The target is transcription elongation factor GreA.

Target sequence: MTATSENVAWLTQDAYDRLKQELEHLMGPARLEIAKRIEEARAEGDLSENGGYHAAKEEQGKQEARIHQLQQLLQRAQVGDPPDDGVVEPGMIVEIRFEGDDDVERFLLGSRELASLDNSVDLDVYSLKSPLGAAISGKKVGDTASYQAPNGSTITVEVVSAKPYGA

Starting minibinder: SKKRKNFLRRFYLRAVYSENGPLKLSEEQKKIFVEFFNEMMEAIKADDEKKQYEVYDKYSKKLDPAVMEEFYKFFFEEQ

In silico complex, binder last:
Amino acid sequence: MTATSENVAWLTQDAYDRLKQELEHLMGPARLEIAKRIEEARAEGDLSENGGYHAAKEEQGKQEARIHQLQQLLQRAQVGDPPDDGVVEPGMIVEIRFEGDDDVERFLLGSRELASLDNSVDLDVYSLKSPLGAAISGKKVGDTASYQAPNGSTITVEVVSAKPYGA
Amino acid sequence: SKKRKNFLRRFYLRAVYSENGPLKLSEEQKKIFVEFFNEMMEAIKADDEKKQYEVYDKYSKKLDPAVMEEFYKFFFEEQ
Repeated sequence: MTATSENVAWLTQDAYDRLKQELEHLMGPARLEIAKRIEEARAEGDLSENGGYHAAKEEQGKQEARIHQLQQLLQRAQVGDPPDDGVVEPGMIVEIRFEGDDDVERFLLGSRELASLDNSVDLDVYSLKSPLGAAISGKKVGDTASYQAPNGSTITVEVVSAKPYGA
Repeated sequence: SKKRKNFLRRFYLRAVYSENGPLKLSEEQKKIFVEFFNEMMEAIKADDEKKQYEVYDKYSKKLDPAVMEEFYKFFFEEQ
């Protein structure tokens, strides 16, 4: 029931499915296509000066590195959608308002791994280790939270919204 | 103003803590950005616009030009 967050990559179901689909594509069709390009380049002769061969090999290396990253991430993944109960948790899109500001700041509270590997995320991502993420974790919509600015002053925010990502 | 203080706070979060943001400071530049934040916050609190420009000019030479151009555009021009 209880797992430590240190060894687990938390993903929404939607993020997991998208990353798994990418992995399957890279391991199947993409791998075959790059192998074909390499073989076609070899047929042109002197490989030491073949720009097409070297470009294809570079792309193959990038694809294989991405495959490895996805395999490692998905192997450690724990998939879950946080409940839509207004409590701030990892996997949520959160809106806050700085004290005295009419505008909201909208972001994903998530892991560094999700932020690094899921290219579909177009919001800023802050982890639980960031000052803001730590301060708002576990708060409810309507609560205020405070954290220290670099100059030692207190920054206060109100939690305006917390909704599961992908919901 | 209050809006400038909050802009600086948001910009700092994005520059230093965003896991996927376009503002990419090295670890050394993040430390310099903290110095910039502290001096700029004091200038904003003093309502001293000349000092705000002076602080900007001082740090624009030390930090990533793209980051500082974005700061200038939205802090000074978009207010």

Every structure and every change in binding described here is a prediction, not a measurement.

The first variant makes the binder edits S18W and F37Y. Loop residue S18 hydrogen-bonds to the target's D124 and touches its Y126, while F37, in helix 2, rests on target A149 and P150. The predicted effect is negative. No reliable complex emerges, so contacts cannot explain the result, though tryptophan may be too bulky for the serine's place.

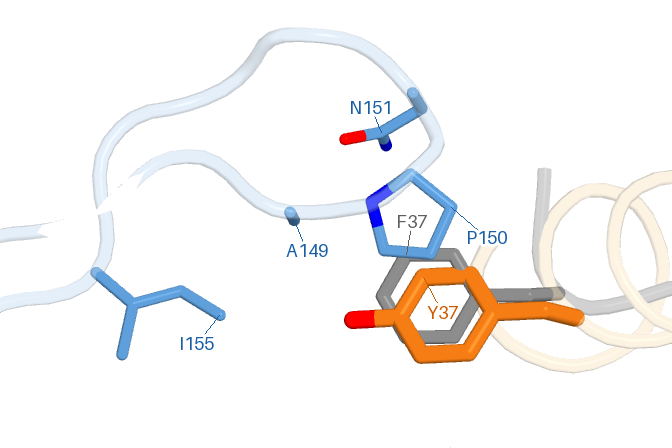
Binder edit F37Y, with the old side chain in gray, the new one in orange, and target A149, P150 and N151 in blue. Here and below, any dashes link polar atoms that lie close in one sampled model; the text follows the consensus of the predictions, so the two can differ.

Again from the starting design, a variant combines R9I, N20G and Y53R. In helix 1, R9 lies against target I155; loop residue N20 hydrogen-bonds to the target backbone at L123 and V125; Y53, in helix 3, has no lasting contact. This variant is superior by the score, and all three edits are kept. I9 reaches target F98 as well as I155, G20 gives up the hydrogen bonds, and R53 stays off the target. Better hydrophobic packing at position 9 is plausible, but no edit can be credited alone.

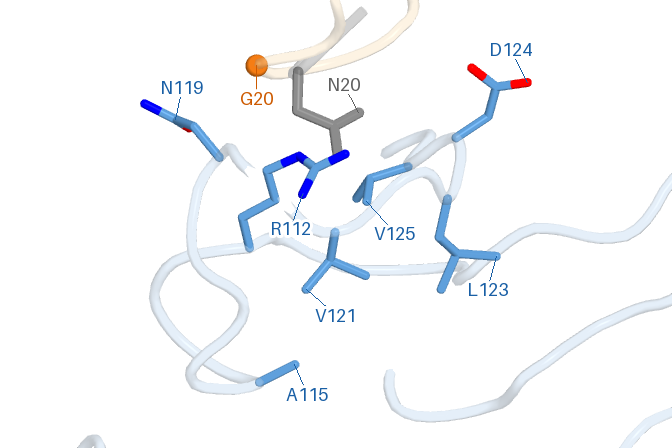
Binder edit N20G near target R112, N119, L123 and V125.

R10Q changes a helix 1 arginine that leans on target F98 and forms salt bridges with D101 and E105. The result is inferior by the score. Glutamine still touches F98 and hydrogen-bonds to E105, but makes neither salt bridge, suggesting that this acidic patch favors a positive charge.

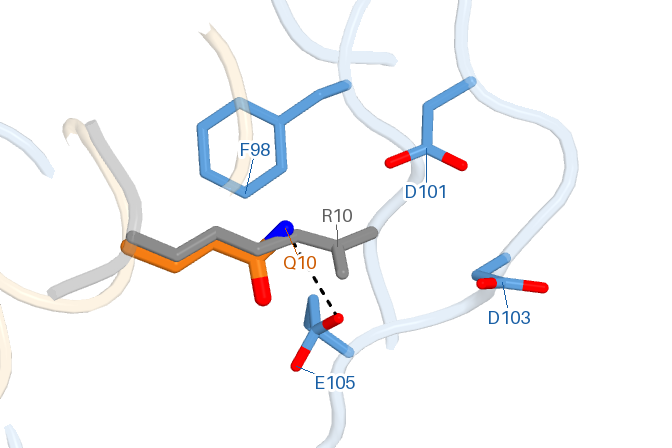
Binder edit R10Q with target F98, D101 and E105.

S18N returns to the serine that meets target D124 and Y126. The predicted effect is positive, making this the best design so far. Asparagine preserves those contacts and adds a hydrogen bond to the backbone of target V125. That extra polar reach probably helps, even though binder R14 loses a salt bridge with target D124.

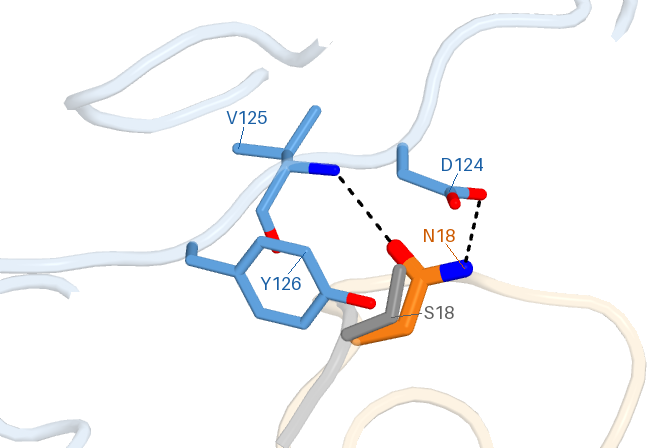
Binder edit S18N beside target D124, V125 and Y126.

Next come I9F, L13I and N18L together. I9 touches target F98 and I155, L13 in the same helix nestles against target F98, Y126 and L132, and N18 bonds to target D124 and V125. The predicted effect is strongly negative, and the binder can no longer be placed with confidence. Leucine cannot make asparagine's side-chain hydrogen bonds, and the reshaped hydrophobic residues may fit poorly, but these causes cannot be separated.

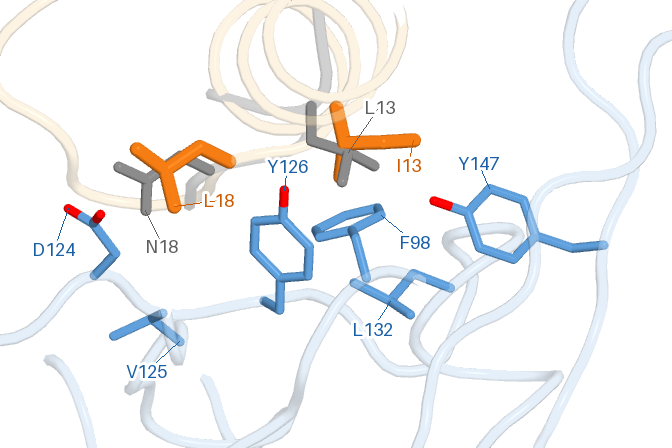
Binder edits N18L and L13I among target F98, D124, Y126 and L132.

Another variant pairs R10H with E19R. R10 bridges to target D101 and E105, while loop residue E19 touches target S111 and hydrogen-bonds with R112 and V125. It is far inferior by the score. With no dependable pose to inspect, chemistry offers only a guess: mostly neutral histidine weakens the salt bridges, and the new arginine may be repelled by target R112.

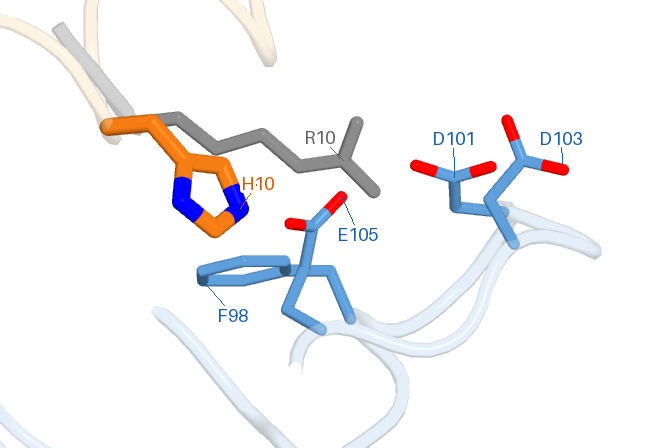
Binder edit R10H near target F98, D101 and E105.

R14M and E19Q each remove a charge. R14, in helix 1, only grazes target D124 and Y126, whereas E19 engages target S111, R112 and V125. The predicted effect is negative. M14 makes little contact, and Q19 retains the backbone pairing with V125 but lets go of S111 and R112. Glutamate may suit that stretch better than an amide does, although losing the arginine could also matter.

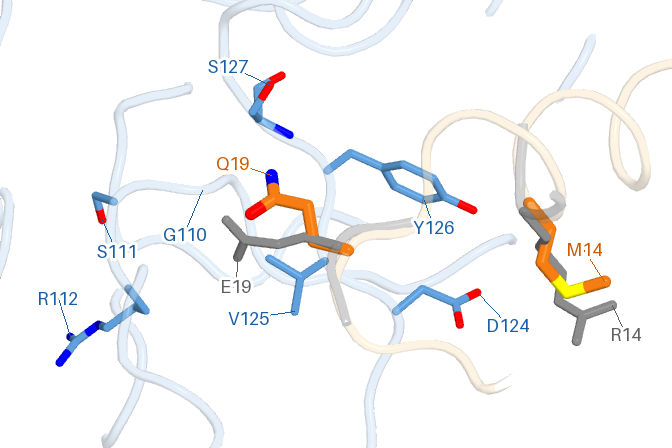
Binder edits E19Q and R14M with target S111, R112, V125 and Y126.

K2L and E19F replace a helix 1 lysine that brushes target G100 and, again, the glutamate beside target S111, R112 and V125. By the score, this variant is far inferior. L2 remains peripheral, while F19 spreads over target S111, R112, A115, V125 and S127 but loses the hydrogen bonds with R112. If position 19 is responsible, broader contact is a poor substitute for matching this largely polar surface.

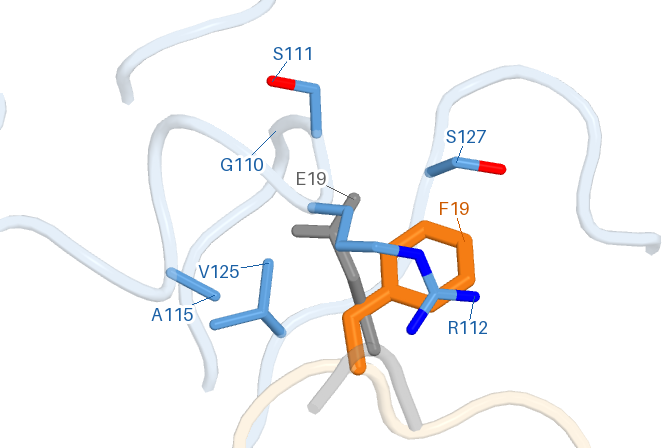
Binder edit E19F among target S111, R112, A115, V125 and S127.

The next edits are N6D and M41H. N6, in helix 1, hydrogen-bonds to target D101, and M41, in helix 2, scarcely reaches target N151. Their predicted effect is negative. H41 gains a hydrogen bond to N151, but D6 puts a negative charge close to D101, and the repulsion likely outweighs that gain.

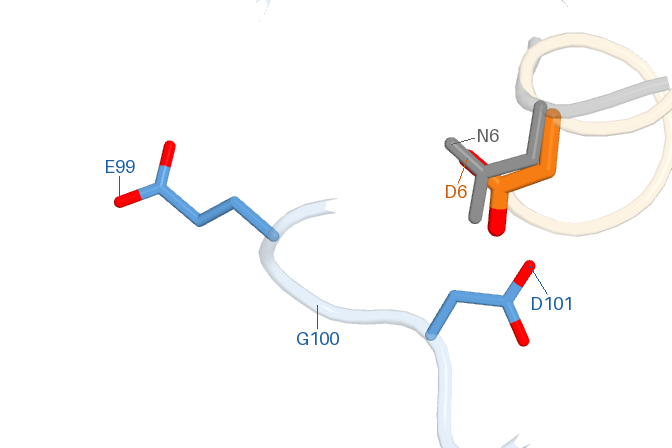
Binder edit N6D beside target E99, G100 and D101.

N6R, I9L and F37M span two helices. N6 bonds to target D101, I9 covers target F98 and I155, and F37 lies along target A149, P150 and N151. The predicted effect is large and negative. R6 hardly meets the target, L9 loses F98, and M37 holds only P150; binder N38 also parts from target N151. The cost probably reflects a looser fit at several sites.

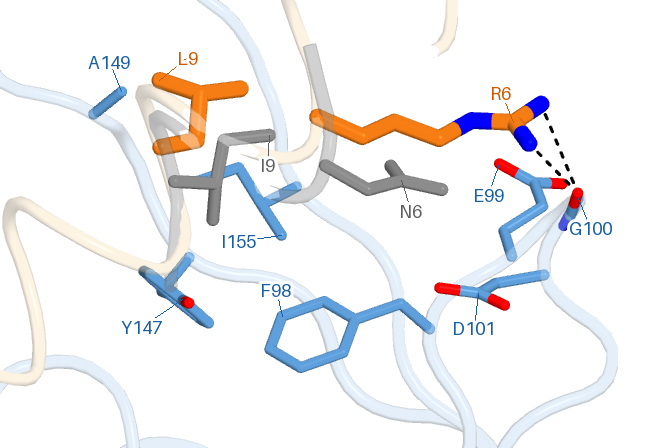
Binder edits N6R and I9L with target F98, D101 and I155.

R14Y and F37Y put tyrosines in place of the arginine skimming target D124 and Y126 and the phenylalanine on target A149, P150 and N151. The predicted effect is about neutral, and neither edit is kept. Y14 makes a backbone hydrogen bond to Y126, and Y37 has the same partners as before, suggesting that either ring fits there.

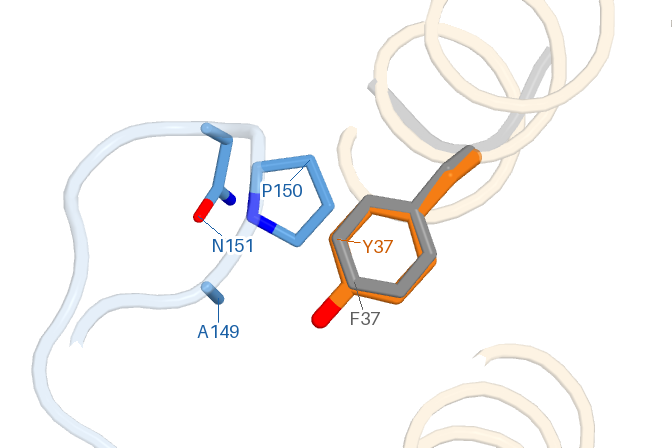
Binder edit F37Y against target A149, P150 and N151.

F37Y is then paired with K24Y. F37 still sits on target A149, P150 and N151, while loop residue K24 has no persistent partner on the target. The variant is superior by the score, so both edits carry forward. Y37 touches A149 and P150, and Y24 makes no stable contact. Elsewhere, binder R14 gains salt bridges with target E105 and D124, and binder N18 bonds to target R112, while binder E19 loses several contacts. This rearrangement may help, but the edited residues' own contacts do not explain the gain.

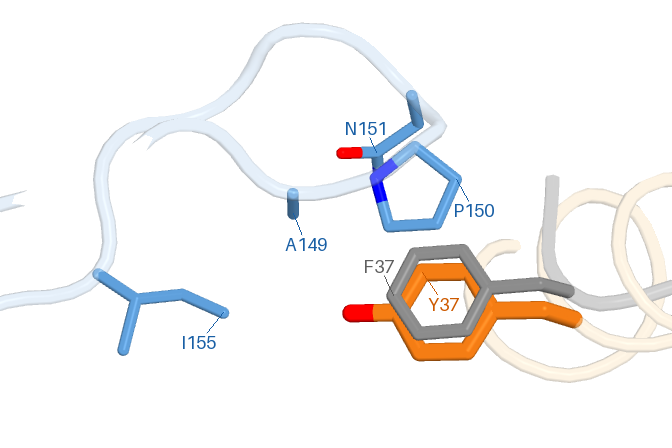
Binder edit F37Y with target A149, P150, N151 and I155.

N6K and Y12K introduce two lysines into helix 1, where N6 bonds to target D101 and Y12 rests on target P150. The result is far inferior by the score, and no convincing complex is predicted. Losing the ring against the proline may be costly, as may exchanging a short amide for a long, flexible side chain.

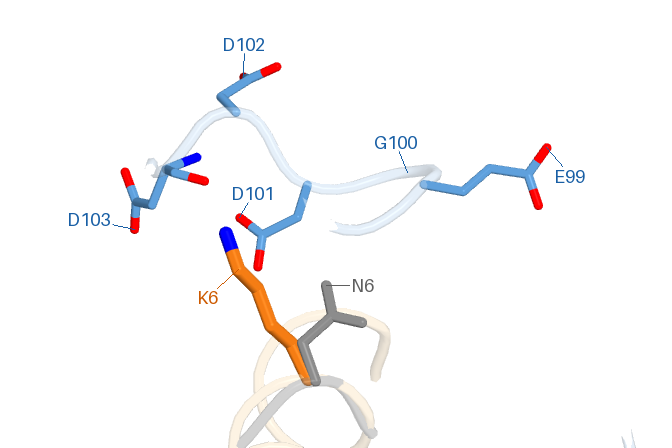
Binder edit N6K, laid onto the earlier design's pose, near target G100, D101 and D102.

Y37F alone restores phenylalanine where tyrosine touches target A149 and P150. It is about level by the score with the best design so far, which keeps Y37. Phenylalanine meets both residues and target N151 too. The hydroxyl therefore seems dispensable, which points to K24Y, perhaps acting indirectly, as the source of the earlier gain.

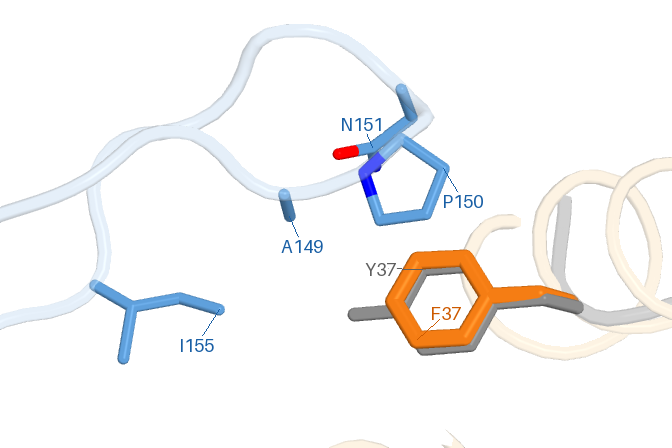
Binder edit Y37F beside target A149, P150 and N151.

L13K replaces the leucine seated on target Y126 and L132. The predicted effect is negative. Lysine touches target F98, forms a salt bridge with E105 and hydrogen-bonds to Y126, but leaves L132. Meanwhile, binder N6 loses target D101, and binder R14 loses its own bridge to E105. The new polar bonds apparently displace existing ones and fail to repay the lost hydrophobic packing.

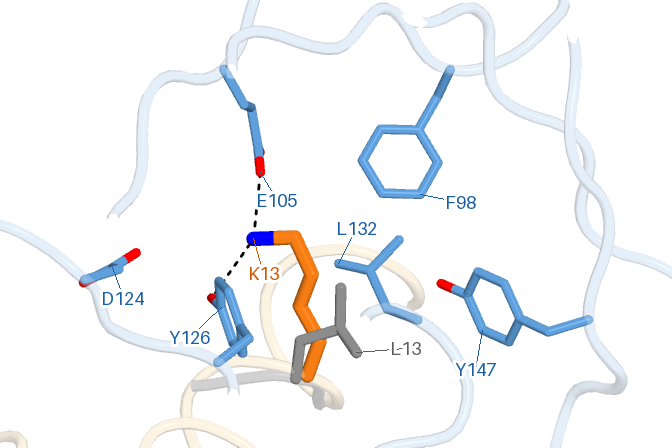
Binder edit L13K among target F98, E105, Y126 and L132.

The best design overall carries R9I, S18N, N20G, K24Y, F37Y and Y53R. It is far superior to the start by the score, and its interface is predicted with confidence.

Final sequence: SKKRKNFLIRFYLRAVYNEGGPLYLSEEQKKIFVEFYNEMMEAIKADDEKKQREVYDKYSKKLDPAVMEEFYKFFFEEQ

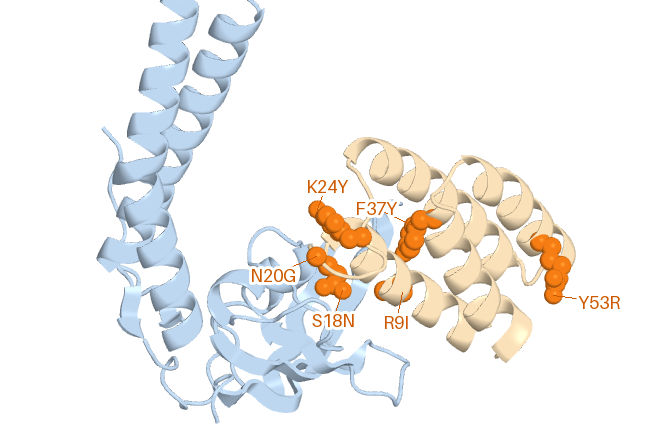
The final complex, with the target in pale blue, the binder in pale orange, and side chains that differ from the start as orange spheres.

Against GreA, the predictions favor a hydrophobic face on binder helix 1: I9 on target F98 and I155, L13 on target Y126 and L132, and the unedited Y17 on target Y126, S130 and P131. Binder Y12, V34 and an aromatic residue at 37, either F or Y, gather around target P150, with binder N38 bonding to the backbone of target N151.

Around this core, they favor matched polar groups: arginines at binder positions 10 and 14 for target D101, E105 and D124, asparagine at 6 for target D101, asparagine at 18 for target D124 and V125, and glutamate at 19 near target R112. Single edits argue against neutralizing R10 or putting lysine at 13. Combined edits, which are less conclusive, argue against a charge at 6, large nonpolar residues at 18, and replacing Y12 or E19.